The surface this nanobody covers is built from helices, the strands beside them and nearby loops, and it mixes hydrophobic side chains with charged ones. It belongs to a 4'-phosphopantetheinyl transferase family protein from an unclassified Streptomyces.

Target sequence: MLISSGLEFSLSYSGDLVLIGAASGPIGVDVEPAPQLEVAEQLAKSLHPAECEEVETALPEDRPAVFARLWARKEAYLKGLGTGLGRDAAADDVRGDLPGWCLTDLPVDSGYAAALAVGSTAPSTLLLHRALPG

Starting nanobody: QVQLQESGGGLVQAGGSLRLSCAGSGRTDRIKFMAWFRQAPGKEREFVSSIATRMNAIVYRDSVKGRFTIARDNAANAVYLQMNSLKPEDTAVYYCAALDSFRSPPYWGQGTQVTVSS

This is the structural model for those sequences.
Amino acid sequence: MLISSGLEFSLSYSGDLVLIGAASGPIGVDVEPAPQLEVAEQLAKSLHPAECEEVETALPEDRPAVFARLWARKEAYLKGLGTGLGRDAAADDVRGDLPGWCLTDLPVDSGYAAALAVGSTAPSTLLLHRALPG
Amino acid sequence: QVQLQESGGGLVQAGGSLRLSCAGSGRTDRIKFMAWFRQAPGKEREFVSSIATRMNAIVYRDSVKGRFTIARDNAANAVYLQMNSLKPEDTAVYYCAALDSFRSPPYWGQGTQVTVSS
Repeated sequence: MLISSGLEFSLSYSGDLVLIGAASGPIGVDVEPAPQLEVAEQLAKSLHPAECEEVETALPEDRPAVFARLWARKEAYLKGLGTGLGRDAAADDVRGDLPGWCLTDLPVDSGYAAALAVGSTAPSTLLLHRALPG
Repeated sequence: QVQLQESGGGLVQAGGSLRLSCAGSGRTDRIKFMAWFRQAPGKEREFVSSIATRMNAIVYRDSVKGRFTIARDNAANAVYLQMNSLKPEDTAVYYCAALDSFRSPPYWGQGTQVTVSS
């Protein structure tokens, strides 16, 4: 475990992928595979109304990716906030930045979405790692 | 690596209530969703409700909305299903599920029987 008075870390796993972020302030990272269409449509109903509308107005073949992008951004944001438990998924609109937070989509393999949330203007470092096949 | 154990099933009359519990153990730190499914005799297993572990993103099957309530205790790696206003068509084996990804197979519990008599 790394302990630093000035460094904060966030980790996310998806299959063989590990996303690691570090910053001198609050940080969250998340990586998600795009779900099946039906899952994206069901879960979108729990999101902010504007986020749900973005998913629902996309073409059906695009909805999984649109949803995964929003989900990854929201998970990253909530990790960075550190409040976690009990926050309503509809409470925040993560289509853009939020007060005191910068949200960024991260490049990842097709079929996945990844996001970074950083509080204030603190610098951050990202590491994407793929486990090697056995 | 995740083990799930359901409890709280039983026999109840129509209109009654039951509370199901599911306790998780093992490598639970990567679980993103916990859920309930059910399977009536001769039917396919069907989704009942789910809750995300980091935020209150809750989904209910339409036929149980307003009657069932899902809740979680992340410190205990547990999920609960409060079932009110039970109907005979709710009779099924109820399964707890945990998902570490949208595309990974769920971890399943062994199930608990719920029987609603008229």

All structures and binding effects here are computed rather than measured, and may be mistaken. Numbering is sequential along each chain, with no antibody scheme. Mutations are always in the binder, and each variant is made from and compared with the reference, the best design so far.

## Variant 1: K32H and R54Y

The K32H/R54Y variant is dropped, as it is predicted to bind far worse. In the reference, K32 in CDR1 forms salt bridges with target D30 and E32, while R54 in CDR2 pairs with target E75. Removing positive charge opposite these acids is a likely cause, but the variant has no reliable pose to inspect.

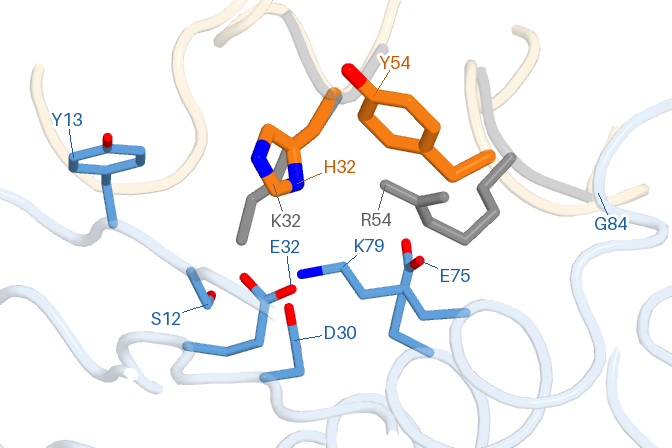
K32H and R54Y overlaid on the reference pose near target D30, E32 and E75, with old side chains gray, new ones orange and target residues blue. Throughout, dashed lines are the polar contacts of just the one model drawn; the description keeps to bonds found in a majority of the models.

## Variant 2: K32E and A52Y

As far as predicted binding goes, K32E with A52Y is highly detrimental. Binder E32 would face the like charges of target D30 and E32, and a tyrosine may not fit where the small A52 of CDR2 meets target W71. The new contacts are uncertain, and either change could be responsible.

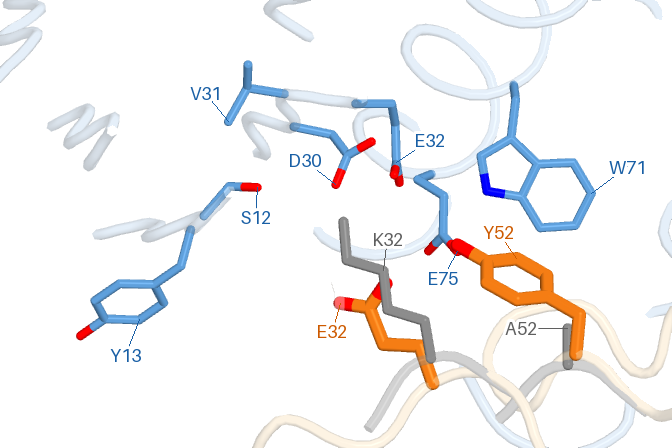
K32E and A52Y overlaid on the reference pose, with target D30, E32 and W71.

## Variant 3: M55Y and F102K

The modelled interaction suffers badly with M55Y and F102K. Binder M55 lies among target W71, K74, E75, L78 and A89, while F102 in CDR3 rests on a largely hydrophobic patch including target P35, L43, F67 and W71. No dependable pose emerges. A rigid ring may crowd the first site, and a charge probably suits the second poorly.

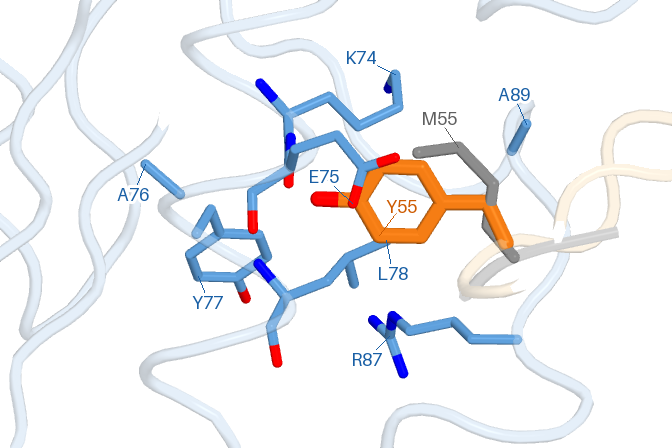
M55Y overlaid on the reference pose, with target K74, E75, L78 and A89.

## Variant 4: M34W and N56R

Together, M34W and N56R help predicted binding, and this variant becomes the reference. Binder R56 keeps the asparagine's backbone hydrogen bonds to target R87 and A89. It gives up contact with target G86, which now bonds to the backbone of binder R54.

Neither methionine nor tryptophan at CDR1 position 34 touches the target steadily, so any effect there is presumably indirect. The contacts do not reveal which mutation brings the gain.

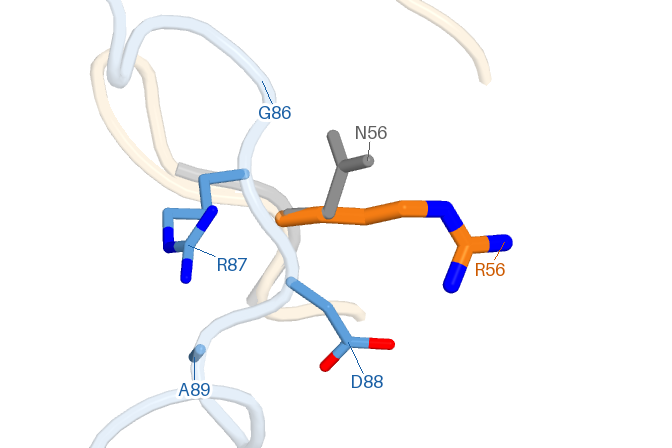
N56R beside target G86, R87, D88 and A89.

## Variant 5: M55I and S101V

For the M55I/S101V variant, predicted affinity declines. Binder I55 retains target W71, E75 and L78 but no longer reaches K74 or A89. CDR3 position 101 only grazes target P33, before and after. Elsewhere, binder K32 loses its salt bridge to target D30. These losses may outweigh new contacts from binder F47 and V59 to target Q42, K45 and S46.

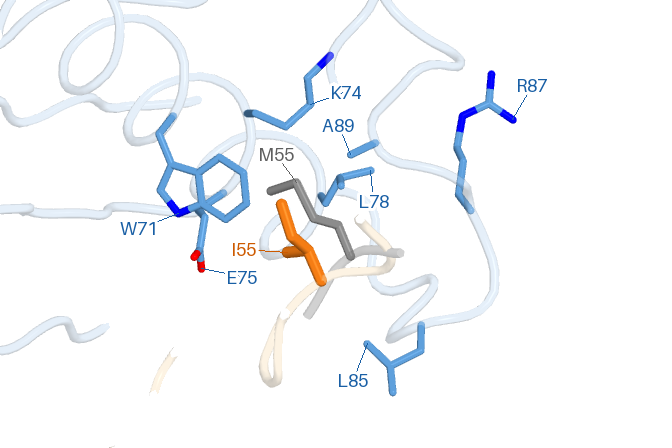
M55I among target W71, K74, E75, L78 and A89.

## Variant 6: M55I and F102V

With M55I and F102V, computed target engagement is reduced relative to the reference. Binder I55 keeps the methionine's neighbors except target K74, but binder V102 leaves the hydrophobic patch and touches only target G15. The pose shifts, and binder R54 loses its backbone bond to target G86. Valine may be too small to replace the ring, though its effect is not isolated.

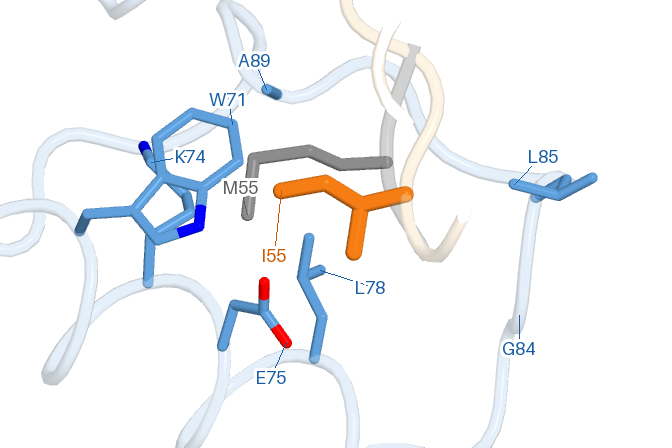
M55I with target W71, E75, L78 and A89.

## Variant 7: F33M and R56W

The F33M/R56W variant is discarded, with far worse predicted binding. F33 in CDR1 lies against target L43 and W71, where a flexible methionine may fit less snugly. Binder R56 bonds to target R87 and A89 through its backbone, which a bulky tryptophan might displace. Without a trustworthy pose, both ideas remain tentative.

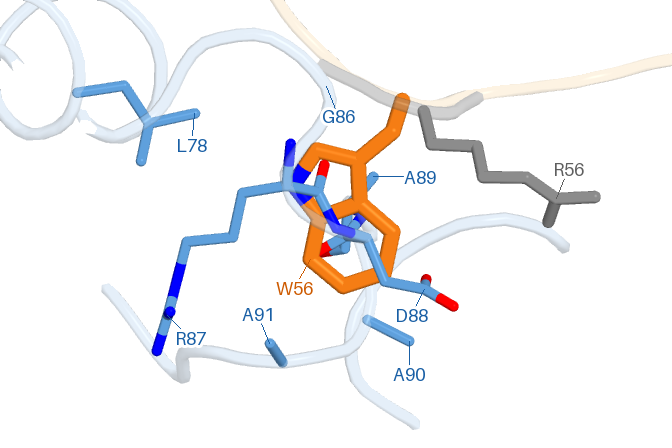
R56W overlaid on the reference pose, with target G86, R87, D88 and A89.

## Variant 8: F33G and F102T

For modelled binding, F33G with F102T is severely detrimental. Both binder phenylalanines contact target L43 and W71 in the reference. The variant cannot be placed with confidence, plausibly because glycine and threonine offer little to cover that hydrophobic surface.

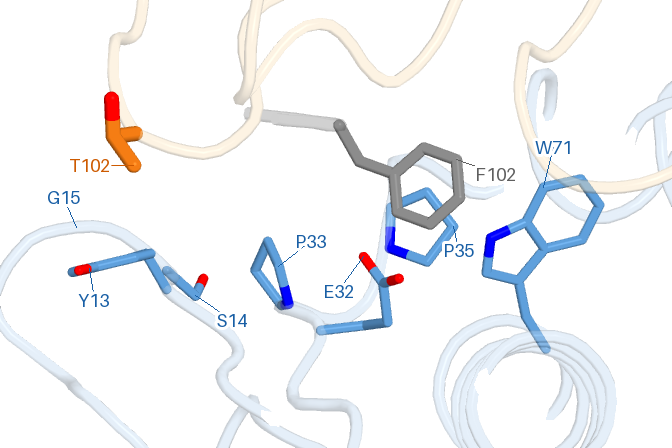
F102T overlaid on the reference pose, with target E32, P33, P35 and W71.

## Variant 9: K32N and R56L

The predicted interaction suffers greatly with K32N and R56L. Binder N32 makes a hydrogen bond to target E32 in place of the lysine's salt bridges. Binder L56 preserves the backbone bonds to target R87 and A89 and also touches D88. The pose shifts, separating binder R54 from target K79 and L85. The lost charge at binder position 32 is a likely contributor, consistent with the histidine and glutamate variants.

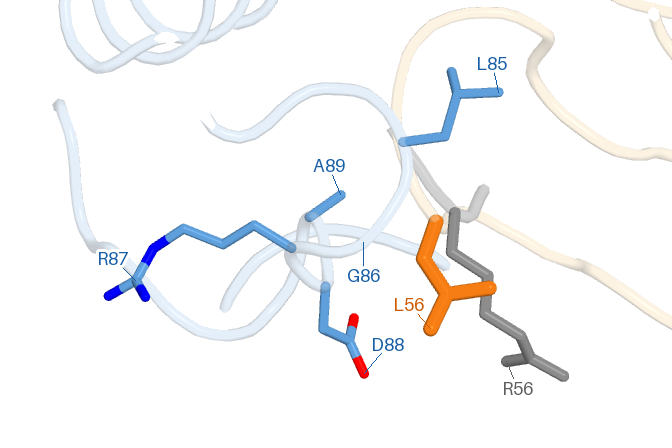
R56L beside target G86, R87, D88 and A89.

## Variant 10: R30Y and F102Y

R30Y and F102Y together neither clearly help nor hurt predicted binding, so the reference stays. Y30 in CDR1 keeps the arginine's contact with target Y13 and adds a hydrogen bond to it. Binder Y102 trades the hydrophobic patch for target S14 and G15.

In the shifted pose, binder R54 loses its salt bridge to target E75, while binder F47 and V59 gain contacts with target Q42, K45 and S46. Gains and losses may roughly cancel.

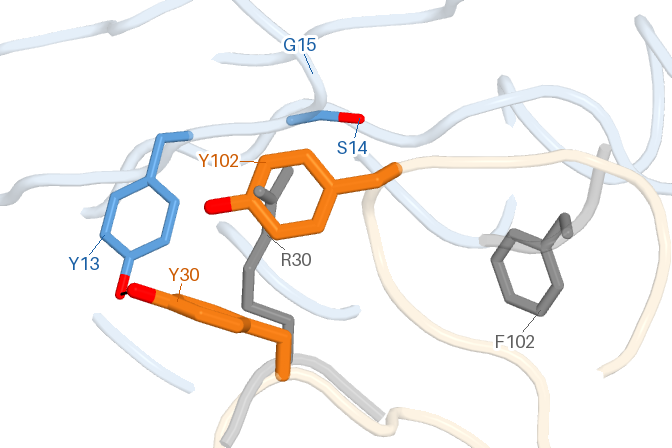
R30Y and F102Y, with the old binder overlaid on the new pose, near target Y13, S14 and G15.

## Variant 11: R54N and D100E

For the R54N/D100E variant, expected affinity declines steeply, and no reliable pose is found. Binder R54 stretches along target E75, L78, K79 and L85, whereas D100 in CDR3 has no steady contact. Asparagine lacks both the reach and the charge of arginine, making R54N the likelier cause, although D100E could act indirectly.

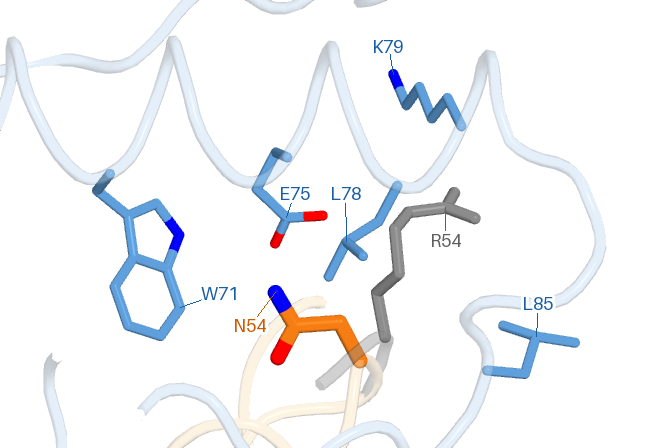
R54N overlaid on the reference pose, with target E75, L78, K79 and L85.

## Variant 12: R30M and A57W

Modelled target engagement is greatly reduced by R30M with A57W. Binder R30 leans on target Y13, and A57 in CDR2 sits against target W71. The variant's placement is uncertain, but a tryptophan probably overfills the space that a methyl group occupied.

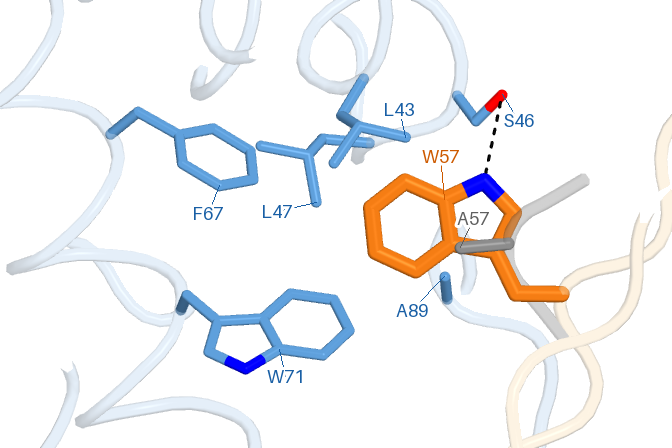
A57W with target L43, S46, F67 and W71.

## Variant 13: A52S and M55I

The A52S/M55I variant is a keeper: it is predicted to bind better and becomes the reference. Binder S52 touches target W71 as the alanine did, and binder I55 holds target W71, K74, E75 and A89 while releasing L78. The backbone bond of binder R54 moves from target G86 to R87.

From the same reference, M55I fares worse alongside S101V or F102V, so the accompanying mutation matters. A small, polar serine may help CDR2 settle, but the contacts do not establish this.

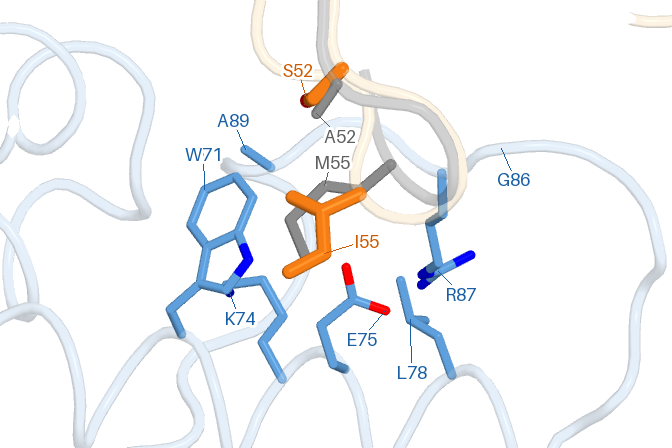
A52S and M55I with target W71, K74, E75, L78 and A89.

## Variant 14: D100R and S101G

As far as predicted binding goes, D100R with S101G is beneficial, and both are carried forward. Binder position 100 has no steady target contact before or after, and binder G101 loses the serine's faint touch on target P33. Contacts therefore do not explain the gain. Glycine may let CDR3 relax, or the added positive charge may suit the target's acids at a distance.

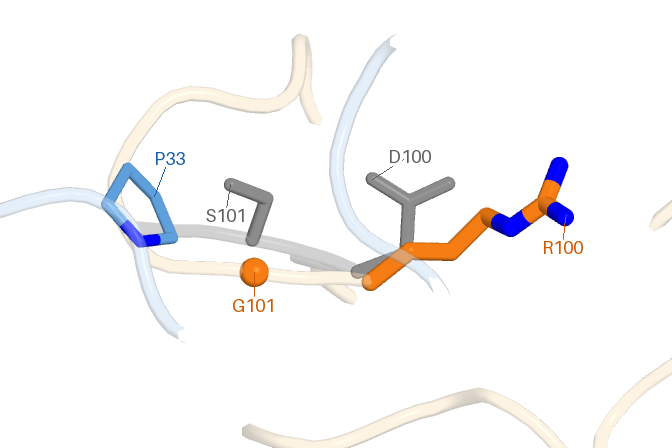
D100R and S101G with target P33.

## Variant 15: R54K and V59R

The computed interaction suffers heavily with R54K and V59R, leaving no convincing pose. Lysine preserves the charge that binder R54 presents to target E75, but not the arginine's length or hydrogen-bonding geometry. V59R puts a long, charged side chain where CDR2 meets the hydrophobic target L43. Either could account for the loss.

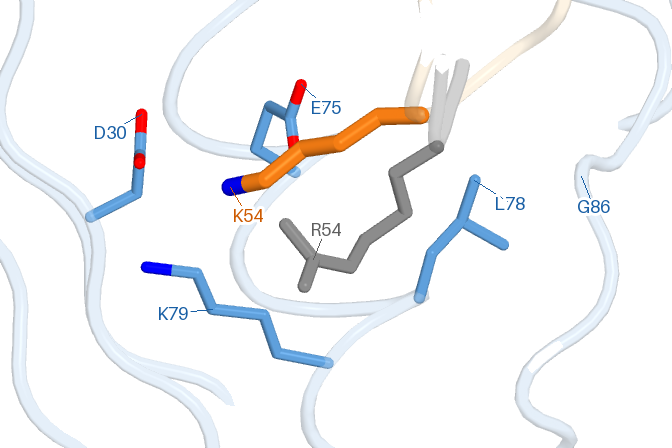
R54K overlaid on the reference pose, with target E75, L78 and K79.

## The resulting design

The best design is variant 14, which carries M34W, A52S, M55I, N56R, D100R and S101G and is predicted to bind far better than the start.

Final nanobody: QVQLQESGGGLVQAGGSLRLSCAGSGRTDRIKFWAWFRQAPGKEREFVSSISTRIRAIVYRDSVKGRFTIARDNAANAVYLQMNSLKPEDTAVYYCAALRGFRSPPYWGQGTQVTVSS

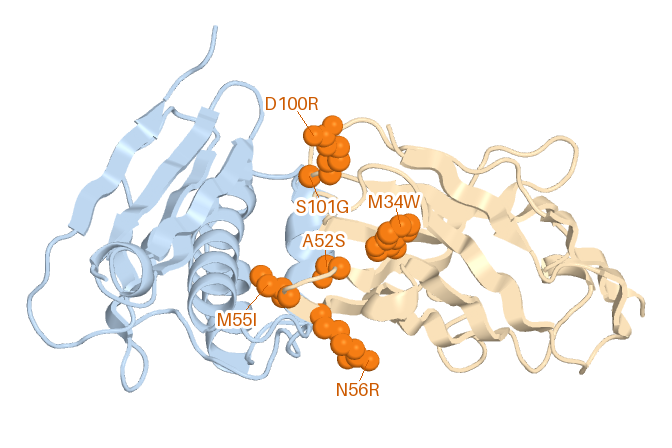
The whole final complex, with the target pale blue, the binder pale orange and side chains that differ from the start as orange spheres.

Because the mutations come in pairs, preferences at single positions are inferred. The predictions favor binder phenylalanines at 33 and 102 over target L43 and W71, small residues at 52 and 57 against W71, and a compact hydrophobic residue at 59 beside L43. Tyrosine at binder 102 is tolerated alongside R30Y, and isoleucine at 55 is favored alongside S52.

Around this core, they favor binder K32 opposite target D30 and E32, and binder R54 along target E75 and L78. Binder R56 holds target R87 and A89 through its backbone and, in the final model, forms a salt bridge with target D88. Binder W34, R100 and G101 belong to favored pairs despite making no steady contact.

The predictions argue against removing the charge at binder 32, replacing R54, shrinking either phenylalanine, placing bulky aromatics at 52 or 55 through 57, and putting charges at 59 or 102, which face hydrophobic target surface.